Mutations in a nanobody designed against a Fusarium NmrA-like protein

The nanobody covered a largely hydrophobic surface of an NmrA-like domain-containing protein from Fusarium, formed by strands, a neighboring helix and the loops around them. The target sequence may represent a single domain of the protein. All structures and effects on binding described here came from computational prediction, not from laboratory measurement.

Target sequence: MKLVIGGSTGYLGAEVVRQALSHPLITSVVALARRETHIPKGIDTQIAQSKFKSLTCSGFKDYPQDVRSEISDADACIWLIAITPARSST

Starting nanobody: QVQLQESGGGLVQAGGSLRLSCAVSGITSSKYVMYWYRQAPGKQRELVAIILLDDFTVYADSAKGRFTISRDNTKNTVYLQMDNLKPEDTAVYYCNALKKLAHYWGQGTQVTVSS

The predicted pose of the binder on its target:
């Protein structure tokens, strides 16, 4: 399962990334935030290298092509921001 | 054809409990990220809980330790168990399903907590 996580750099985001990287059904994690998302403490380096990617995005209204491609290929997306993409833009 | 229908809201005294249900049709809820949101009068709609997998749940700080999101895949239904309710929990509660960028919303269920 490929998971995209939006708003990944907050305190709640670190916990979501940790759960995702530790879950056996989740094989790929793409973290989207305004700045680089670092791998949480306690995650095996090999698991992180095989599963995790951080992408930066200036906002959640207009996505660059590389971000759109990652969302398109994802099995699930989790949005941790107060406003979901469907509420804030089209 | 996709429908999300919330139920189980009502009037309850502070310290009480309610279980909200979100009946899902037209999609298989286990293939979606399922959310509970709430909106109090004059406030923005806020996240309450997320379920991706039965063992992968996320809670807003206001819900931690009091609310539990769960799913029954045989009934295609998502639940929010709300315990130790407070007047501040008074809101319309909404179920939401997300796949990629597509959202489906229910019409909401009113929860009123009296002191």
């Amino acid at each position: 399962m490929k998971l995209v996580i939006g708003g990944s750099t907050g305190y709640l985001g670190a916990e979501v990334v940790r759960q995702a990287l530790s879950h056996p059904l989740i094989t790929s994690v793409v973290a989207l935030a305004r700045r680089e998302t670092h791998i949480p403490k306690g995650i095996d380096t090999q698991i992180a290298q095989s599963k995790f990617k951080s992408l930066t995005c200036s906002g959640f209204k207009d996505y660059p092509q590389d971000v759109r491609s990652e969302i398109s290929d994802a099995d699930a997306c989790i949005w941790l921001i107060a406003i979901t993409p469907a509420r804030s833009s089209t | 054809q996709v429908q999300l229908q919330e139920s189980g809201g009502g009037l309850v005294q502070a310290g009480g409990s309610l279980r909200l249900s979100c009946a899902v049709s037209g999609i298989t809820s286990s293939k979606y990220v399922m959310y509970w949101y709430r909106q109090a009068p004059g406030k923005q709609r806020e996240l309450v809980a997320i379920i991706l997998l039965d063992d992968f749940t996320v809670y807003a700080d206001s819900a931690k330790g009091r609310f539990t999101i769960s799913r029954d895949n045989t009934k295609n239904t998502v639940y929010l168990q709300m315990d130790n309710l407070k007047p501040e929990d008074t809101a319309v509660y909404y179920c939401n399903a997300l796949k990629k960028l597509a959202h489906y919303w229910g019409q909401g269920t009113q929860v009123t907590v009296s002191s």

Residues were numbered sequentially along each chain, without an antibody numbering scheme. In the starting model, the binder's CDR2 loop lay against the target helix carrying Val16, Gln19 and Ala20, and against the adjacent His23. CDR1 and CDR3 met the target strand running from Cys77 to Trp79. Each candidate was made from the best design so far, called the working design, and compared with it.

Candidate 1. L53D and F56R placed charges in CDR2. Binder Leu53 had rested against target His23, and binder Phe56 against target Leu3, Gln19, Ala20, Ile26 and Ile78. With the pair introduced, predicted binding dropped sharply. No reliable pose emerged, so new contacts could not be assigned. Burying charge against a mostly nonpolar patch was a plausible cause, although the two mutations could not be separated. The starting nanobody remained the working design.

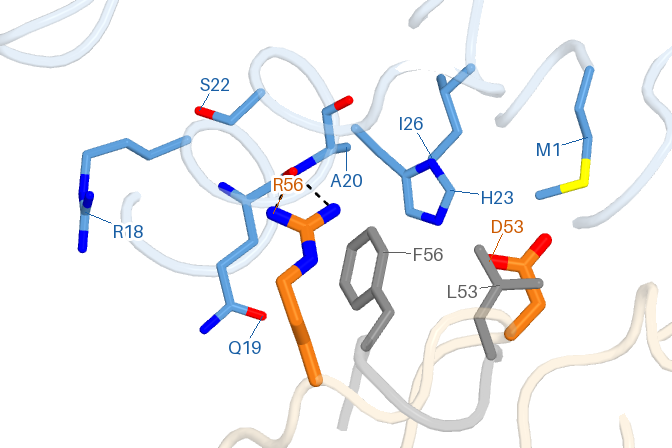
F56R and L53D near target Gln19, Ala20, His23 and Ile26, with old side chains in gray, new ones in orange and target residues in blue. In every panel, a dashed line is a polar contact in that particular model; the text counts only contacts that most of the models share.

Candidate 2. L98Q replaced a CDR3 leucine that had packed against target Cys77 and Trp79. In modelled binding, the variant was improved. Gln98 kept the Cys77 contact and formed a hydrogen bond to the Trp79 backbone. Elsewhere, binder Lys64 gained a hydrogen bond to target Tyr11, while binder Phe56 lost touch with Ile78. The glutamine amide probably helped by satisfying an exposed backbone group on the strand, which leucine cannot do. This candidate became the working design.

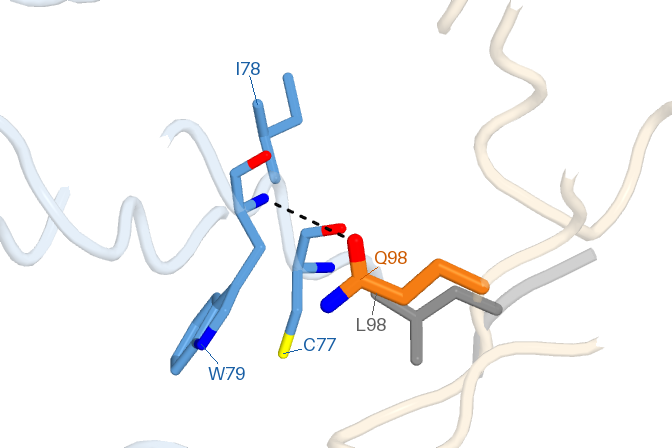
L98Q beside target Cys77, Ile78 and Trp79.

Candidate 3. V58S shortened a CDR2 residue that had touched target Val16, and Q98Y replaced the CDR3 glutamine that met Cys77 and the Trp79 backbone. Predicted affinity showed a steep decline from the working design. The model could not place the binder with confidence. Serine offers little nonpolar surface to Val16, and a bulky tyrosine may have fitted poorly where the amide had bonded, so either or both could have been responsible. Neither was kept.

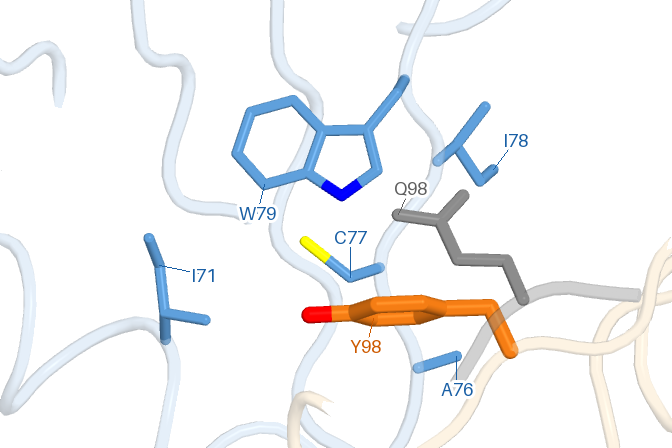
Q98Y with target Ile71, Ala76, Cys77, Ile78 and Trp79.

Candidate 4. D55T and V58I both lay in CDR2, where Asp55 had packed against and hydrogen-bonded to target His23, and Val58 had touched target Val16. Applied together, they were predicted to be detrimental to binding. Thr55 kept the hydrogen bond without the packing, and Ile58 spread across Glu15, Val16 and Gln19. Binder Leu52 exchanged target Leu3 and Ile78 for Met1 and Ala76, and the bond from Lys64 to Tyr11 disappeared. The wider reach at position 58 may have come at the cost of the loop's seating on the strands, but neither mutation was isolated. Both were discarded.

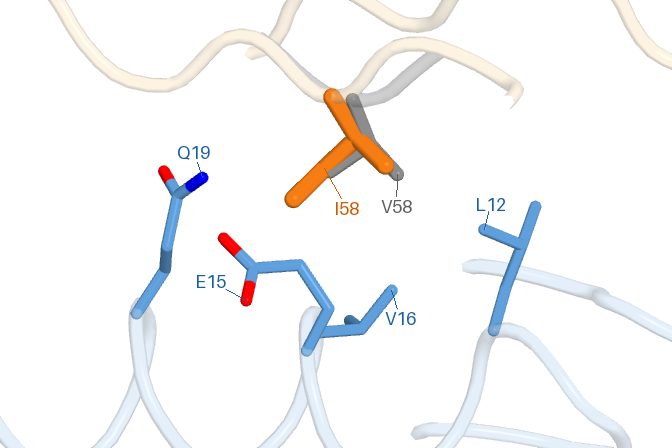
V58I facing target Leu12, Glu15, Val16 and Gln19.

Candidate 5. F56L exchanged the CDR2 aromatic ring for a smaller aliphatic side chain. In the working design, Phe56 had contacted target Leu3, Val16, Gln19, Ala20, His23 and Ile26. On this substitution, binding fell steeply in the model. Leu56 reached only His23, the pose shifted, and binder Leu53 and Asp55 both lost their hold on that histidine. New contacts, including a salt bridge from binder Lys64 to target Glu15, did not compensate. Hydrophobicity alone appeared insufficient, since the pocket between helix and strands seemed to need the size and shape of the ring. Phe56 was retained.

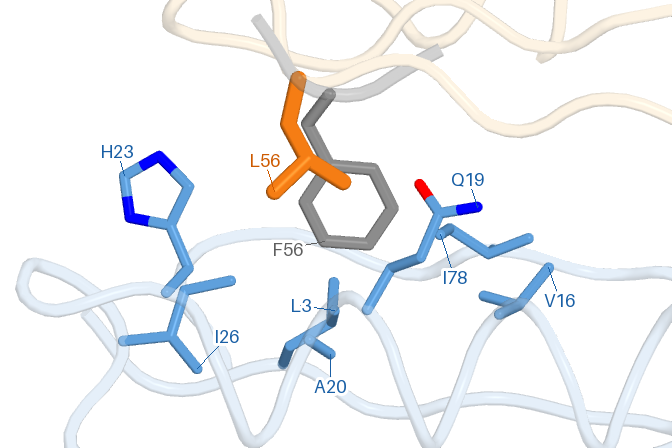
F56L among target Leu3, Val16, Gln19, Ala20, His23, Ile26 and Ile78.

Candidate 6. I50K altered a CDR2 isoleucine that had only grazed target Ile78 and Leu80. The variant's predicted binding was severely impaired, and no dependable pose was obtained. Although Ile50 made little direct contact, it faced nonpolar side chains, where a long, charged lysine would probably be costly to bury. The working design was unchanged.

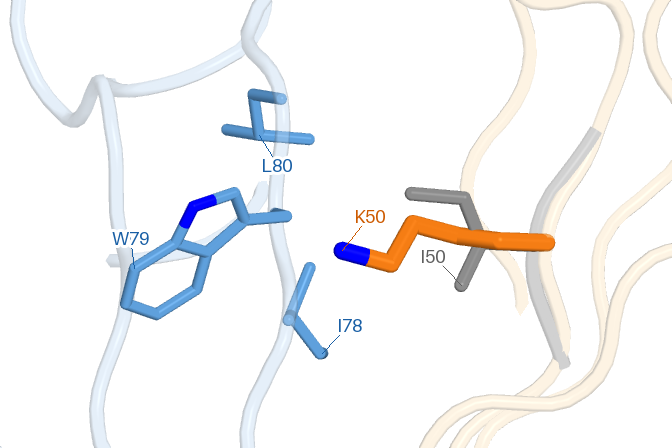
I50K, overlaid on the pose of the earlier design, near target Ile78, Trp79 and Leu80.

Candidate 7. Y35M replaced the CDR1 tyrosine that had hydrogen-bonded to the backbone of target Trp79. Computed affinity declined relative to the working design. Met35 made only glancing contact with Ile78 and Trp79. Packing was also lost between binder Leu52 and target Ile78, Gln98 and Cys77, and Trp105 and Ile83. Removing the hydroxyl probably released a tether to the strand and loosened its neighbors. The mutation was not carried forward.

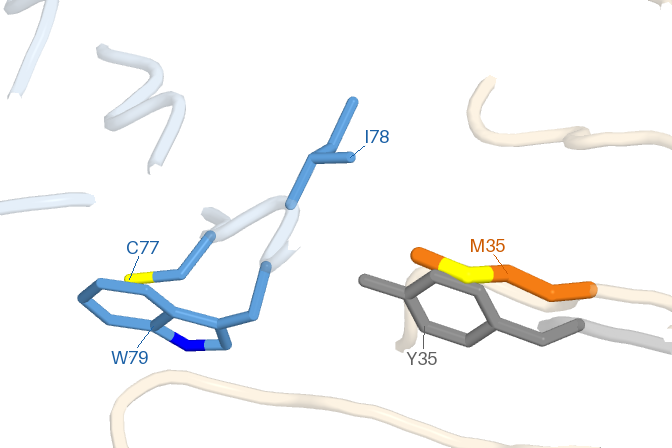
Y35M next to target Cys77, Ile78 and Trp79.

Candidate 8. Y35W put a larger aromatic residue in place of the same tyrosine, the CDR1 partner of the target's Trp79 backbone. This change was predicted to be detrimental to binding. Trp35 packed against Ile78, Trp79 and Leu80 but did not make the backbone hydrogen bond. Binder Leu52 and Gln98 again lost Ile78 and Cys77, respectively, and Lys64 lost Tyr11. Together with the methionine result, this suggested that added nonpolar contact was a poor substitute for a well-placed polar group. Tyr35 stayed.

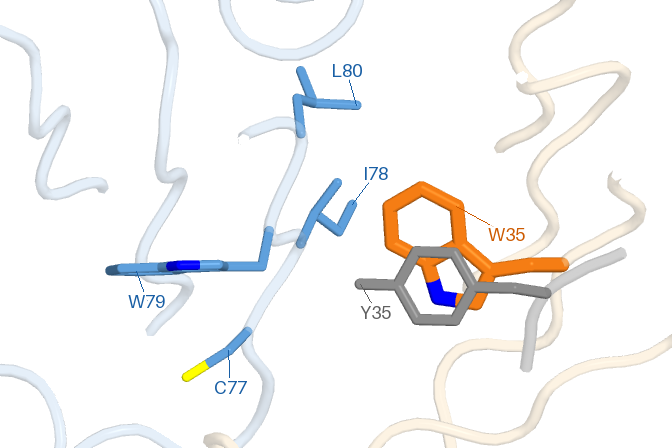
Y35W alongside target Cys77, Ile78, Trp79 and Leu80.

Candidate 9. M34V changed a CDR1 residue with no persistent target contact, and H103F changed a CDR3 histidine that had packed against target Ile83. With both in place, modelled binding rose. Val34 remained out of contact, whereas Phe103 packed against Trp79 as well as Ile83. Binder Lys31 gained a salt bridge to target Asp75, and Phe56 regained Ile78. A less polar ring plausibly suited the tryptophan and isoleucine, but an indirect effect of Val34 on CDR1 could not be excluded. Both mutations entered the working design.

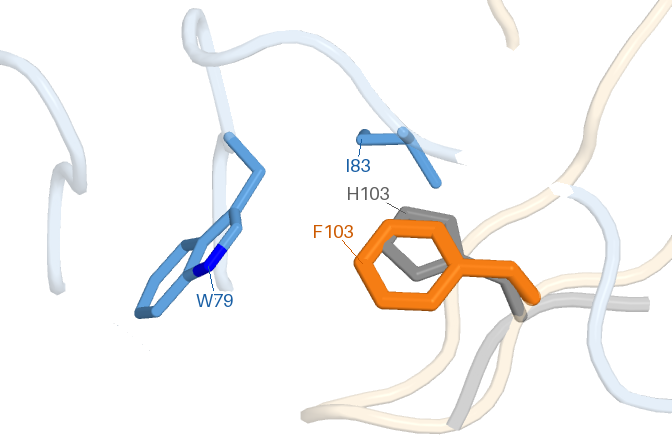
H103F with target Trp79 and Ile83.

Candidate 10. S30D added a negative charge at a CDR1 position that had no lasting contact with the target. Predicted binding was essentially unchanged. Asp30 found no partner either, consistent with a position outside the interface. The working design kept Ser30.

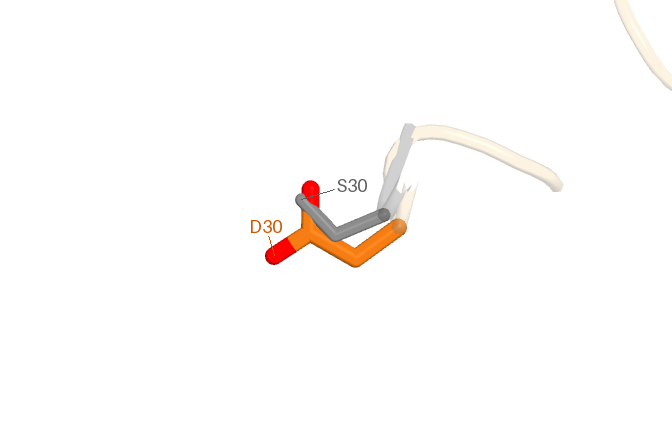
S30D, with no target residue close enough to be drawn.

Candidate 11. F103V removed the CDR3 ring that had lain against target Trp79 and Ile83. The model indicated a decline in affinity from the working design. Val103 made no stable contact, and binder Gln98 gave up its Cys77 contact and backbone hydrogen bond, packing against Trp79 instead. Binder Tyr37 and Leu47 picked up target Ile83 and Leu12 without making good the loss. Valine was probably too short to bridge the gap. This supported a role for Phe103, which was retained, although it did not show how much of the earlier gain came from H103F.

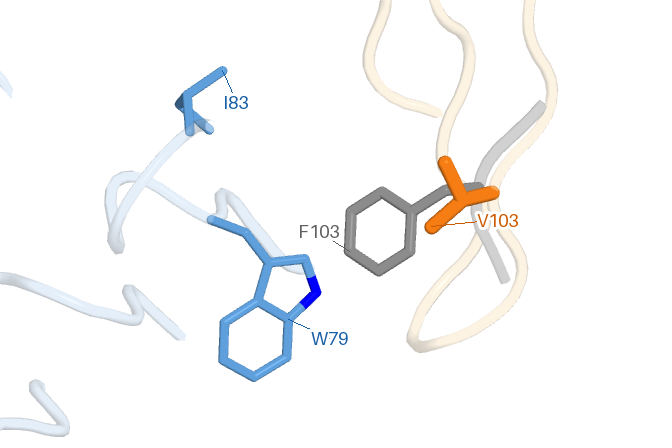
F103V near target Trp79 and Ile83.

Candidate 12. Y35R and F56P were combined. Binder Tyr35 had bonded to the target's Trp79 backbone, and Phe56 had filled the pocket lined by Leu3, Val16, Gln19, Ala20, His23, Ile26 and Ile78. The combination was predicted to be strongly detrimental to binding. Arg35 preserved the backbone hydrogen bond, but Pro56 touched only His23, and binder Leu52 and Leu53 lost Leu3 and His23, respectively. Binder Lys100 gained bonds to the backbone of target Ile71 and Ala74. Given the F56L result, the vacated pocket was the likelier cause, while the effect of arginine alone remained unknown. Neither mutation was adopted.

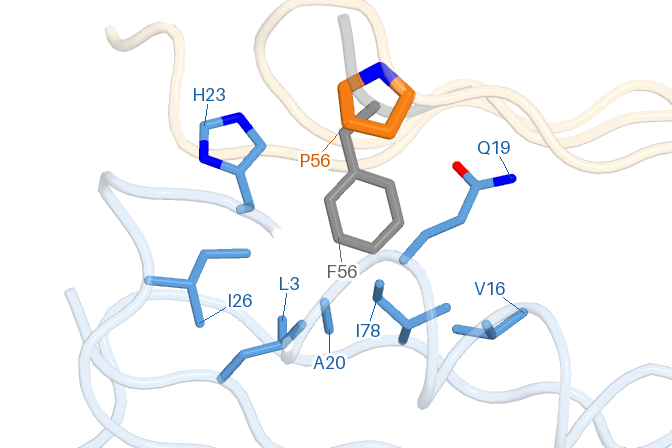
F56P with target Leu3, Val16, Gln19, Ala20, His23, Ile26 and Ile78.

Candidate 13. D54P placed proline at a CDR2 position where aspartate had made no consistent target contact. Binding increased, according to the model. Pro54 did not touch the target either, and the only new contact was a backbone hydrogen bond between binder framework Asp61 and target Tyr11. The contacts did not readily explain the gain, though proline may have stiffened the turn between the interface residues Leu53 and Asp55. This candidate became the working design.

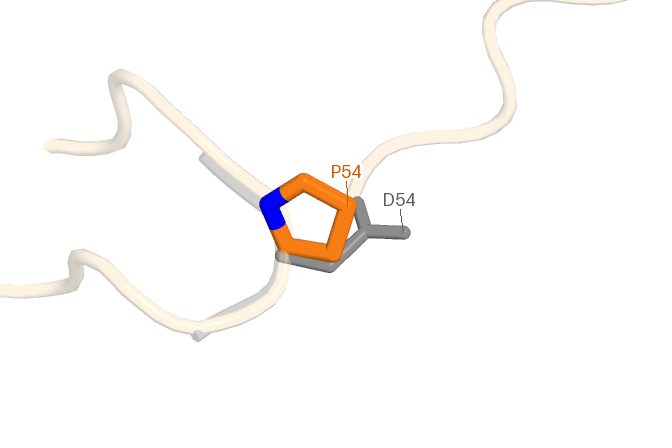
D54P, with no target residue near enough to appear.

Candidate 14. T57R lengthened a CDR2 residue that had formed a backbone hydrogen bond with target Gln19. The variant was about the same in computed binding. Arg57 kept that bond, and binder Val58 added a contact with target Glu15. Because the bond used the binder's main chain, the side chain probably mattered little. Thr57 was left in place.

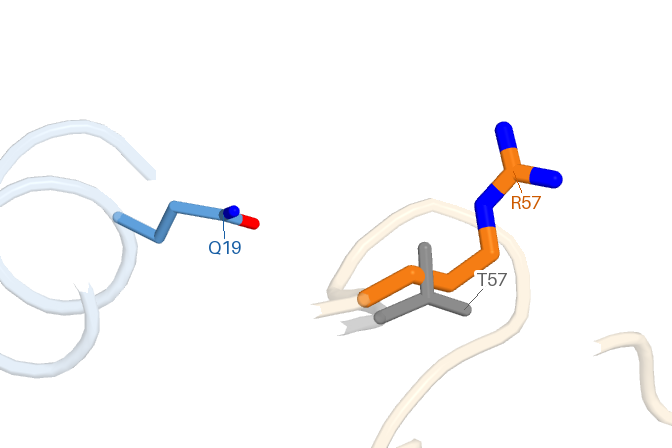
T57R beside target Gln19.

Candidate 15. F56T put a small, polar residue in place of the CDR2 ring that had spanned the target pocket from Leu3 and Ile78 to the helix and His23. Predicted affinity fell far below that of the working design. Thr56 merely brushed Gln19 and His23, and the bond from binder Asp61 to target Tyr11 was lost. Scattered new contacts by binder Tyr37, Leu52 and Val58 did not offset this. Like leucine, threonine apparently left the pocket unfilled, and it was not kept.

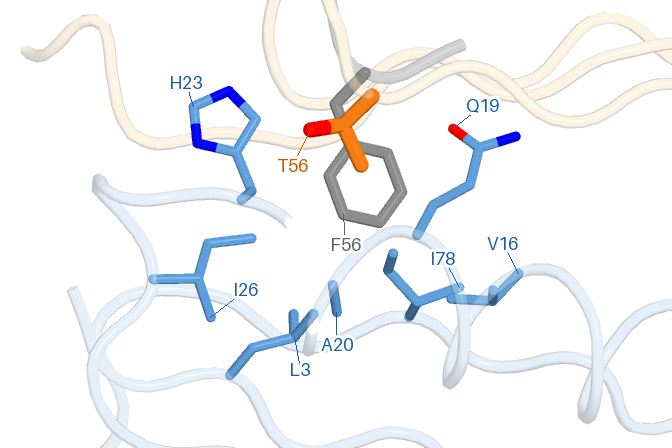
F56T among target Leu3, Val16, Gln19, Ala20, His23, Ile26 and Ile78.

Candidate 16. F56H substituted a smaller, more polar ring for the phenylalanine in that target pocket, and Q98M replaced the glutamine that had met target Cys77 and the Trp79 backbone. The pair was predicted to be highly detrimental to binding, and the model settled on no trustworthy pose. Histidine may have matched the nonpolar lining poorly, and methionine lacks the amide needed for the backbone bond, but their shares could not be distinguished. Both were set aside.

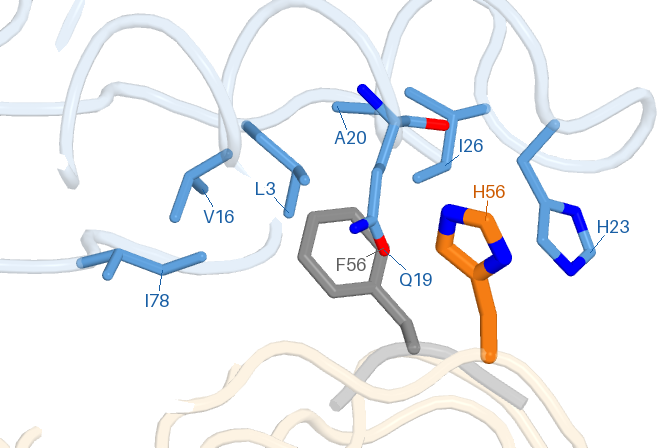
F56H with target Leu3, Val16, Gln19, Ala20, His23, Ile26 and Ile78.

The best design overall was candidate 13, which carried M34V, D54P, L98Q and H103F. Its predicted binding was far better than that of the starting nanobody, and its interface was modelled with confidence.

Final nanobody: QVQLQESGGGLVQAGGSLRLSCAVSGITSSKYVVYWYRQAPGKQRELVAIILLPDFTVYADSAKGRFTISRDNTKNTVYLQMDNLKPEDTAVYYCNAQKKLAFYWGQGTQVTVSS

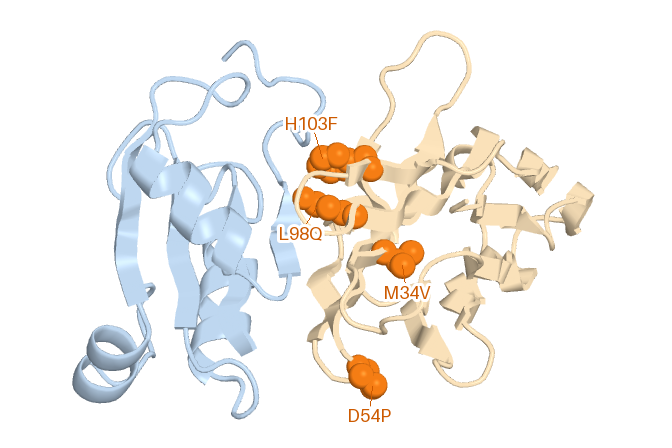
The whole final complex, with the target in pale blue, the binder in pale orange and side chains that differ from the start as orange spheres.

The predictions favored a binder that held two neighboring sites. The first was the target pocket lined by Leu3, Val16, Gln19, Ala20, His23, Ile26 and Ile78, which called for phenylalanine at binder position 56. Around it, the favored design kept nonpolar Leu52, Leu53 and Val58, with Asp55 bonded to target His23 and a noncontacting proline at position 54. The second was the strand around target Trp79, where the predictions favored Tyr35 and Gln98 as hydrogen-bond partners for the backbone and an aromatic ring at position 103 for packing. Binder Val33 and Leu101 added nonpolar contact with target Ile78 and Trp79, and Lys31 paired with target Asp75.

The predictions disfavored smaller or more polar residues at position 56, a positive charge at position 50, a short side chain at position 103, and trading the hydrogen bond at position 35 for packing. Added charge was tolerated at positions 30 and 57, where the side chains appeared to play little part, but brought no predicted benefit.